Scientist: How does a small helical protein grip a sheet where exposed hydrophobic side chains lie among lysines and polar groups? That is the problem at this site on a YceI family protein from Cytophagales.

The target sequence is: MKLKETIFTILMLLMFLGTQAQDSKFFTKDSYAKFYSEAPLENIEAHNEQVQSIIDIAKNDVVISMPITGFTFEKSLMQEHFNENYMESDKFPKAEFQGVYTSATPIDMSKNTTYEVMVKGNLTIHGVTKSISTKGYIKVENNTLIATTTFFVKVADYKIEIPRISFKNIAEEVEVSVELKYQPFKS

The starting 68-residue minibinder is: QESASSLSFSSDEEMLEALRRAFAGRASDEEVENAFSLIKLANADDGLSGAERYEDVRAFLEAELNSR

The predicted pose of the binder on its target:
């Protein structure tokens, strides 16, 4: 009867059908972060296996969150001091990142390959937010993503006070490594 | 599945309590709180309604539960 209404209906149906080419959002709940600081008397190392993240490869958005209490130390006394005295985890329970990444080419889930990316955004630790930029890698593997980065954090930038033993015993920077193993976020 | 009434929330705590009820016996309160915080971080500048944010958290939790 009315050609305009028929054409409009067909176009809306086609748009509806064509939007399901592939998932753009990926998530993880139990991924990994480590920090490491070399000191003359004792190296400080902690591991966290409760790292959560969402990445959107259509928008190049990434968010990461981890509980401060999720960091485990070899020595239980150091873990207690970390939570109670340094990070104040009751008051500031999470480390969080919100940002974007850029890559030379869009992420193509149909090809198993690795993309070098520049990640830029806001890192919040101990209630202090700082803009950071770092290199990372996104590996496509059989419809999953593995993202990795290693960067340095200056402890003083986040108002984290560590007792000073001597001038050489205080690490000004800690090395942070993150490995995110994503699965598709099916809608 | 959405309920017969539209979801409306006056605060983050009200939304969080609704999510805890929806996932009682399936996800711990801590798991629900962590998912809520992550989605809130992801949607901080998106201008989403309370109902849209609730659904995003619910969908995230369902996806995680289905992956176990």
């Amino acid at each position: 009867m009315k050609l305009k209404e028929t054409i409009f209906t067909i176009l809306m149906l086609l748009m509806f059908l064509g939007t399901q080419a592939q998932d753009s959002k990926f998530f993880t709940k139990d991924s990994y972060a480590k920090f490491y600081s070399e000191a003359p008397l004792e190296n400080i190392e902690a591991h966290n296996e409760q790292v959560q993240s969402i990445i959107d490869i259509a928008k190049n958005d990434v968010v990461i969150s981890m509980p401060i209490t999720g960091f485990t130390f070899e020595k239980s006394l150091m873990q207690e001091h970390f939570n109670e005295n340094y990070m104040e985890s009751d008051k500031f329970p999470k480390a969080e990142f919100q940002g974007v990444y850029t890559s030379a080419t869009p992420i193509d889930m149909s090809k198993n390959t690795t993309y070098e990316v520049m990640v830029k955004g806001n890192l919040t630790i101990h209630g202090v937010t700082k803009s950071i930029s770092t290199k990372g890698y996104i590996k496509v593997e059989n419809n999953t993503l593995i993202a990795t980065t290693t960067f340095f954090v200056k402890v003083a930038d986040y108002k984290i006070e560590i007792p000073r033993i001597s001038f050489k015993n205080i690490a000004e920077e800690v090395e942070v490594s993150v490995e995110l193993k994503y699965q598709p976020f099916k809608s | 599945q959405e309920s017969a009434s539209s979801l409306s929330f006056s605060s983050d705590e009200e939304m969080l309590e609704a999510l805890r009820r929806a996932f009682a016996g399936r996800a711990s309160d801590e798991e629900v709180e962590n998912a809520f915080s992550l989605i809130k971080l992801a949607n901080a500048d998106d201008g989403l309604s309370g109902a849209e944010r609730y659904e995003d958290v619910r969908a995230f939790l369902e996806a995680e539960l289905n992956s176990r």

Colleague: Every structure and outcome here is a model prediction, and experiments might show something different. The binder starts with helices 2 and 3 against the sheet. Its Leu38, Leu41 and Ala42 gather around target Val63, while its Phe60, Ala63 and Glu64 meet target Phe27. Each step is compared with the parent, the best design so far.

Scientist: Is it correct that F60R+R68K outperforms the starting design?

Colleague: No, it is predicted to underperform badly. Binder Phe60 rests on target Phe27, Ile54 and Phe185, while Arg68, at the binder's tail, lies near the like-charged target Lys29. The variant has no reliable placement. A charge on that hydrophobic patch is plausibly costly, and Lys68 would keep the repulsion.

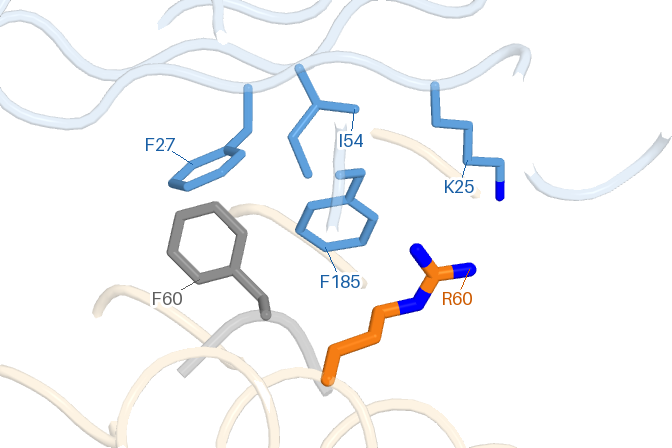
F60R is shown with the old side chain in gray, the new in orange, and target Lys25, Phe27, Ile54 and Phe185 in blue. Dashes in these pictures mark polar contacts in a single prediction; the discussion ignores those that don't recur across predictions.

Scientist: Is L41I+S67D a stronger binder than the parent, or a weaker one?

Colleague: A weaker one, by prediction. Binder Leu41 contacts target Val63, Glu96 and Gln98, with a backbone hydrogen bond to the last, whereas Ser67 only grazes target Phe27 and Gln183. The new arrangement is uncertain. Isoleucine branches nearer the backbone and may fit less well, but the aspartate could also contribute.

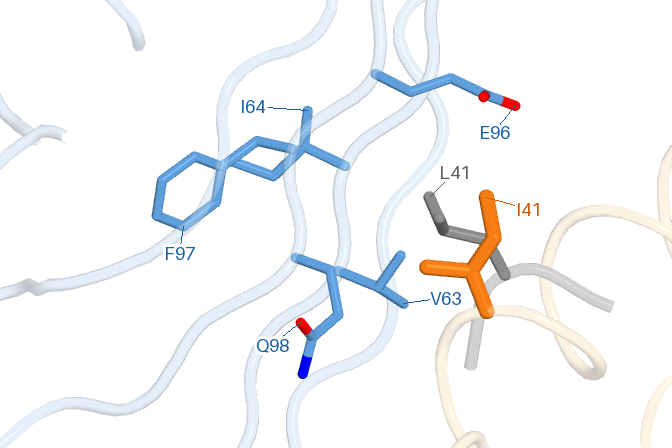
L41I is shown near target Val63, Glu96 and Gln98.

Scientist: Does E31L+L41E still hold the target as well?

Colleague: No, its computed hold is far weaker, and no dependable complex emerges. Leucine cannot keep binder Glu31's salt bridge to target Lys29. Glutamate at binder position 41 would also replace hydrophobic packing with a negative charge beside target Glu96. Either could hurt.

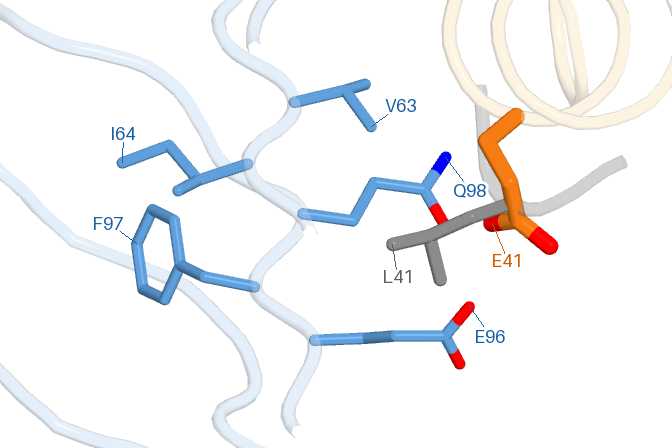
L41E appears beside target Val63, Glu96 and Gln98.

Scientist: What does I39V+D56E+E64Q do to binding?

Colleague: It enhances predicted binding and becomes the parent. Binder Asp56 only brushes target Phe185, but the longer Glu56 forms a salt bridge with target Lys25. Gln64 stays against target Phe27 while giving up Glu64's packing and salt bridge with target Lys29, and binder Arg68 no longer sits near that lysine. Position 39 skims target Ile54 either way. The new charge pair and reduced repulsion may both help, though no replacement is isolated.

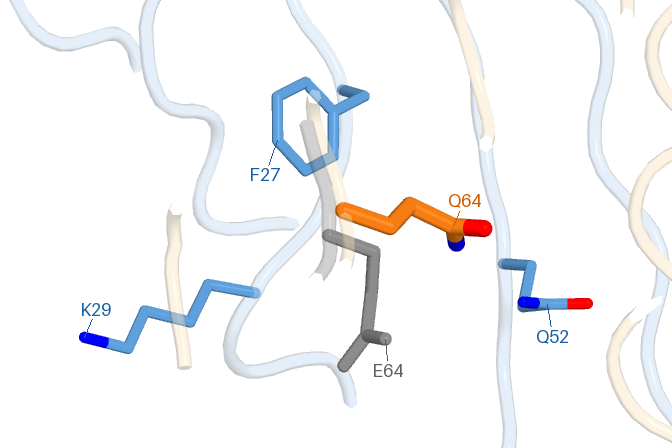
E64Q is shown with target Phe27, Lys29 and Gln52.

Scientist: If L41F+A42E were the only difference from this parent, would binding remain the same?

Colleague: No, it is expected to fall sharply. Binder Phe41 keeps most of leucine's contacts but stops packing against target Gln98. Ala42 touches only target Val63, whereas Glu42 also reaches target Ile54 and pairs with target Lys25. However, it approaches the target's Asp56 and Asp61, so repulsion may outweigh that salt bridge.

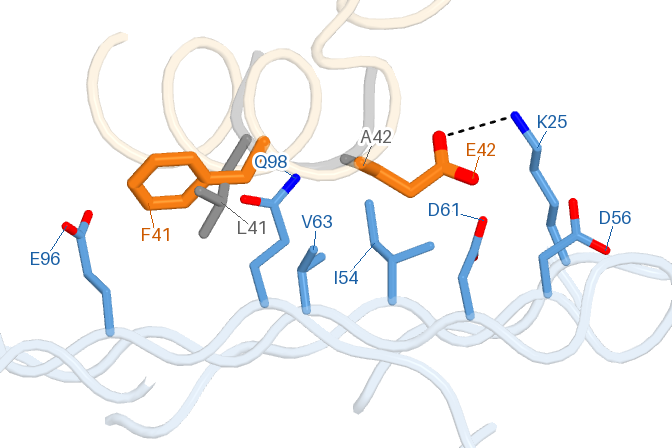
L41F+A42E is shown among target Lys25, Asp56, Asp61, Val63 and Gln98.

Scientist: Does A44V+A59D+F60A leave the target bound more firmly?

Colleague: No, less firmly in the prediction. Shrinking binder Phe60 to alanine keeps contact with target Phe185 but loses Phe27 and Ile54, probably leaving that patch underfilled. Val44, in a binder loop, gains only a glancing contact with target Gln98, and position 59 just grazes target Phe185 before and after.

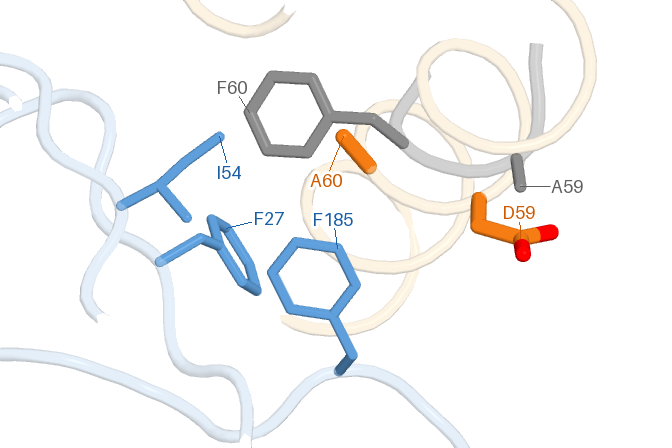
F60A+A59D is shown with target Phe27, Ile54 and Phe185.

Scientist: Is it fair to say that A42E+A63K outperforms the parent?

Colleague: No, its modelled binding is far poorer. Binder Ala42 and Ala63 sit against target Val63 and Phe27, respectively. The variant cannot be placed with confidence, but long, charged side chains seem ill suited to these close hydrophobic contacts.

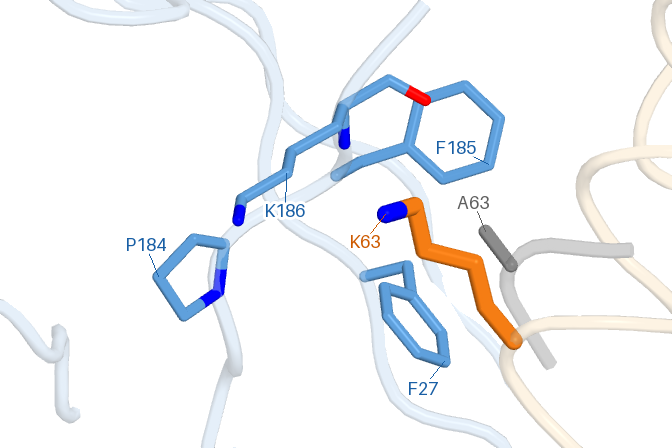
A63K appears near target Phe27, Phe185 and Lys186.

Scientist: Which describes N34V+L38Y, stronger or weaker?

Colleague: Much weaker, as computed. Binder Asn34 hydrogen-bonds to target Lys94, and Leu38 nestles among target Gln52, Ser53, Ile54, Val63 and Ile64. Valine's side chain cannot make that bond, and tyrosine may not fit leucine's space, although there is no trustworthy new structure to check.

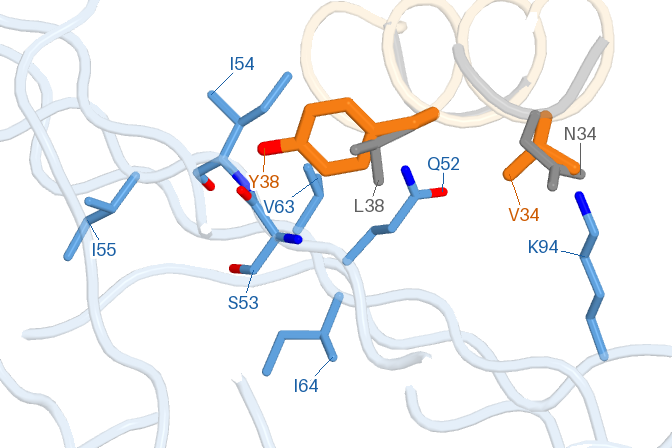
N34V+L38Y is laid onto the parent's pose near target Gln52, Ile54, Val63 and Lys94.

Scientist: Does E14D+D29E+Q64F hold on as well as the parent?

Colleague: Yes, about as well by prediction, so the parent stays. Binder positions 14 and 29 make no lasting target contact in either form. Gln64 lies against target Phe27, while Phe64 only brushes it and target Gln52, so adding an aromatic ring does not guarantee better packing.

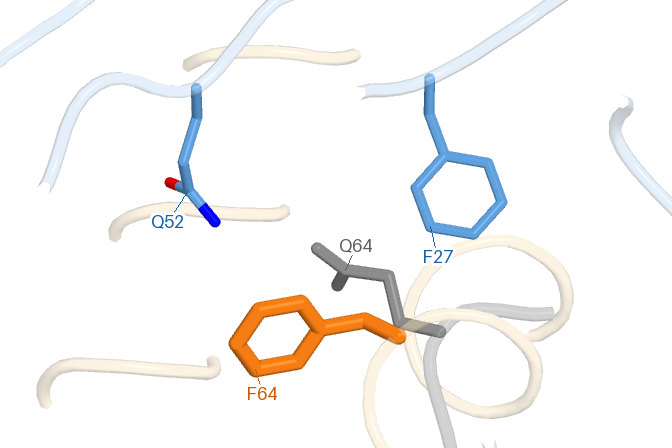
Q64F is shown beside target Phe27 and Gln52.

Scientist: How does G50L+F60L affect binding?

Colleague: It greatly enhances predicted binding, and both replacements carry forward. Binder Leu60 keeps phenylalanine's contacts with target Phe27 and Phe185 but loses Ile54, while binder Glu56 gains packing against target Ser187. Position 50 has no steady target contact before or after. These contacts do not readily explain so large a gain. Leucine may seat better at 60, or replacing glycine may steady helix 3.

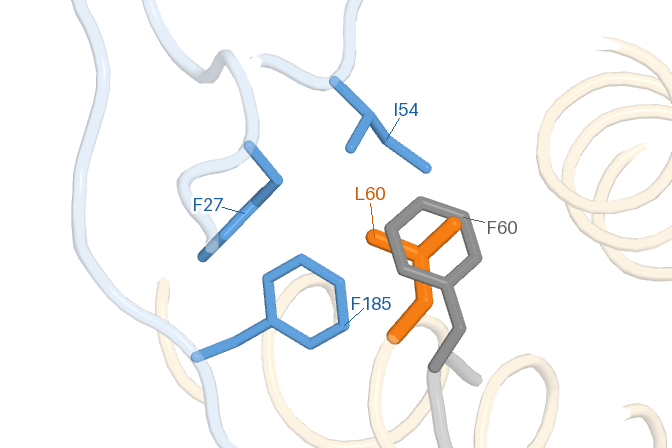
F60L is shown with target Phe27, Ile54 and Phe185.

Scientist: With only L41Q+L60Y added to this parent, would binding stay the same?

Colleague: No, the model has it dropping steeply. Binder Gln41 trades leucine's packing against target Val63, Glu96 and Gln98 for a hydrogen bond to Glu96. Tyr60 adds target Ile54 to leucine's contacts, and binder Gln64 reaches target Lys29, but binder Glu56 and Ala59 both leave target Ser187. The lost packing may matter more than these additions.

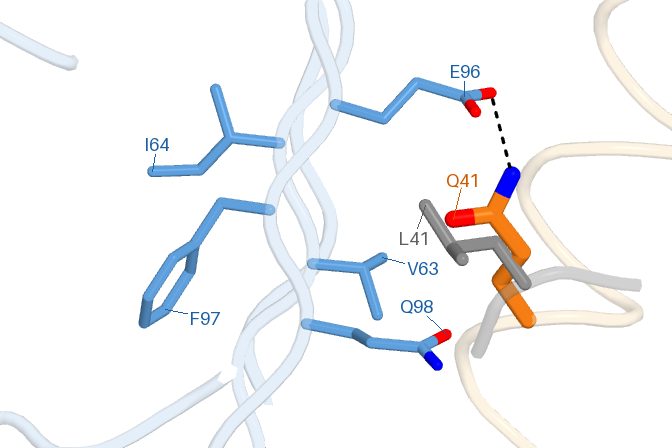
L41Q appears near target Val63, Glu96 and Gln98.

Scientist: Is the target held more firmly with N34S+L38Q+A59I?

Colleague: No, far less firmly in the calculation, with no clear binding geometry. In the parent, Asn34 bonds to target Lys94, Leu38 covers the area around target Ile54 and Val63, and Ala59 touches target Ser187. Serine may be too short, glutamine too polar, or isoleucine too bulky.

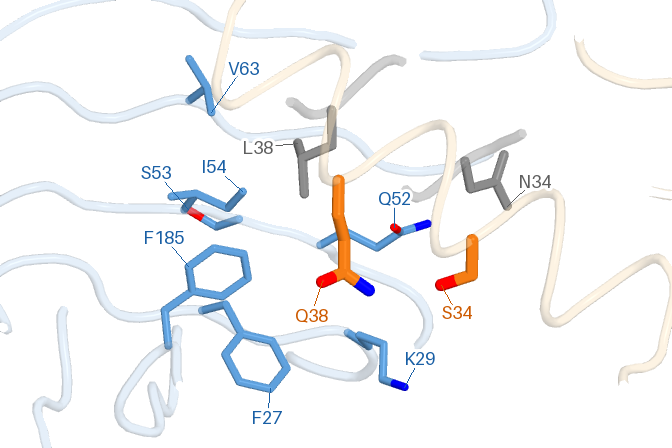
N34S+L38Q is shown with target Gln52, Ser53, Ile54 and Val63.

Scientist: Would it be correct to say that L41I+A59I+Q64V outperforms the parent?

Colleague: No, it is predicted to bind far worse. Binder Ile41 keeps leucine's partners, and Val64 keeps target Phe27 while adding Lys29. Position 59 switches from target Ser187 to Gln22 and Phe185, and binder Glu56 loses target Ser187 too. Contacts alone explain little here. All the new side chains branch at the beta carbon, which helices tend to disfavor.

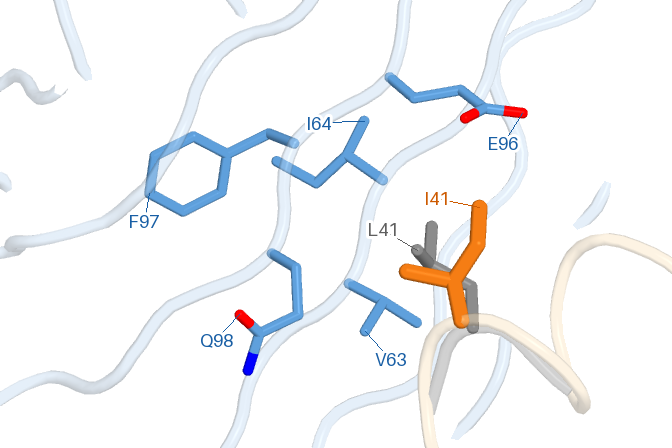
L41I appears against target Val63, Glu96 and Gln98.

Scientist: Does A59F+S67L make a stronger or a weaker binder?

Colleague: A far weaker one is predicted, and its position on the target is unresolved. Binder Ala59 sits against target Ser187, where phenylalanine may be crowded. Binder Ser67 has a backbone hydrogen bond with target Lys29, which leucine might disturb.

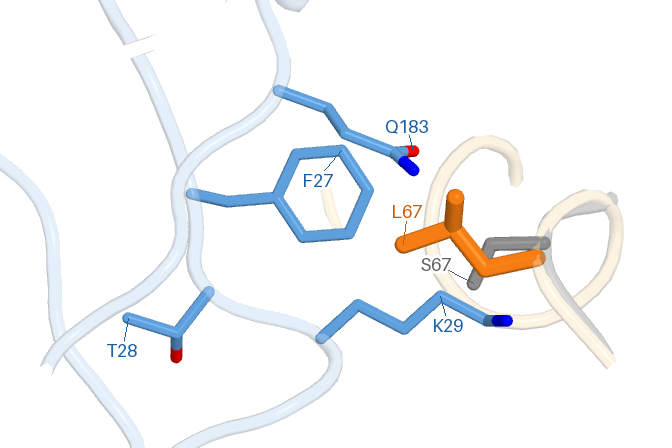
S67L is laid onto the parent's pose near target Phe27, Lys29 and Gln183.

Scientist: Does R53I+E55R+Q64M keep the parent's hold?

Colleague: Yes, its expected hold is about equal, and the parent is retained. Binder positions 53 and 55 have no persistent target contact before or after. Met64 leans on target Phe27 as glutamine does, suggesting that this contact does not need an amide.

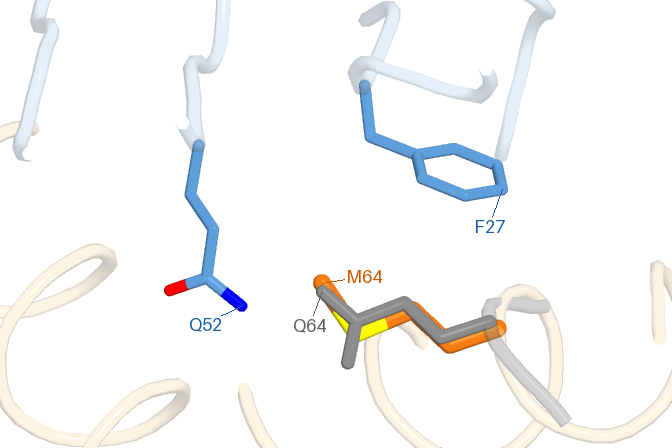
Q64M is shown near target Phe27 and Gln52.

Scientist: What does N34Y+L38V+A59I do to binding?

Colleague: It severely impairs modelled binding, leaving no convincing complex. Tyrosine may disrupt binder Asn34's bond to target Lys94, valine may underfill Leu38's place by target Ile54 and Val63, and isoleucine may crowd Ala59's spot against target Ser187. Their effects cannot be separated.

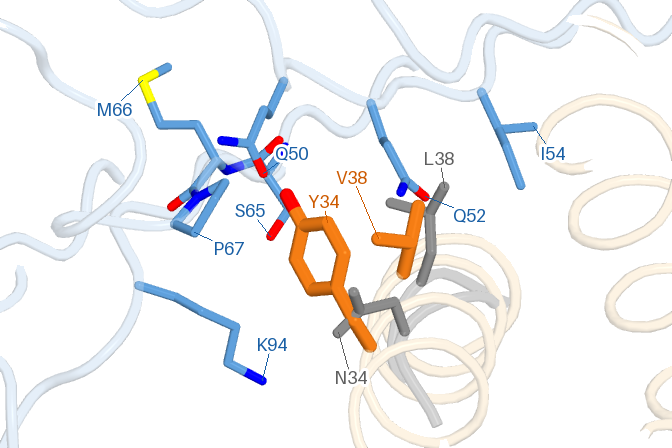
N34Y+L38V is shown with target Gln52, Ile54, Ser65 and Lys94.

Scientist: Which design comes out best overall?

Colleague: The one carrying I39V+G50L+D56E+F60L+E64Q, which has a confidently modelled interface and is predicted to bind far better than the start.

Its sequence is: QESASSLSFSSDEEMLEALRRAFAGRASDEEVENAFSLVKLANADDGLSLAERYEEVRALLEAQLNSR

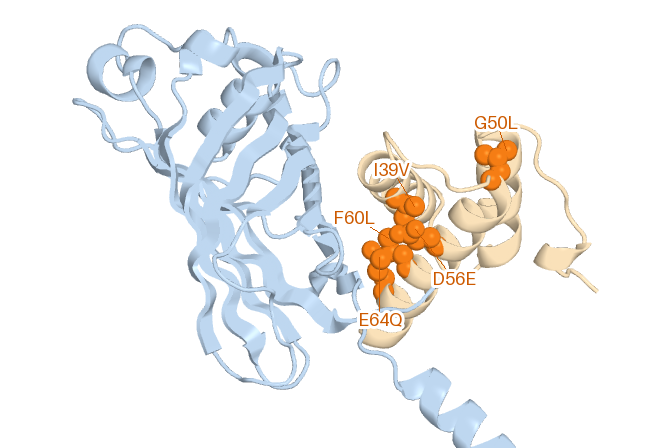
The whole final complex shows the target in pale blue, the binder in pale orange, and side chains that differ from the start as orange spheres.

Scientist: So what does this target want from a binder?

Colleague: The replacements all come in groups, so preferences at single positions are inferences. On binder helix 2, the predictions favor leucines at 38 and 41 and a small Ala42 around target Val63, with Asn34 hydrogen-bonding to target Lys94. On helix 3, they favor Leu60 against target Phe27 and Phe185, with alanines at 59 and 63. Around that core, binder Glu56 pairs with target Lys25, Ser67 has a backbone bond with target Lys29, and Leu50 may support the fold. Binder position 64 is more permissive, accepting glutamine, methionine or phenylalanine.

The predictions disfavor designs that put charged or polar side chains on the hydrophobic contacts, enlarge the closely packed alanines, or exchange the interface leucines for aromatic or beta-branched residues.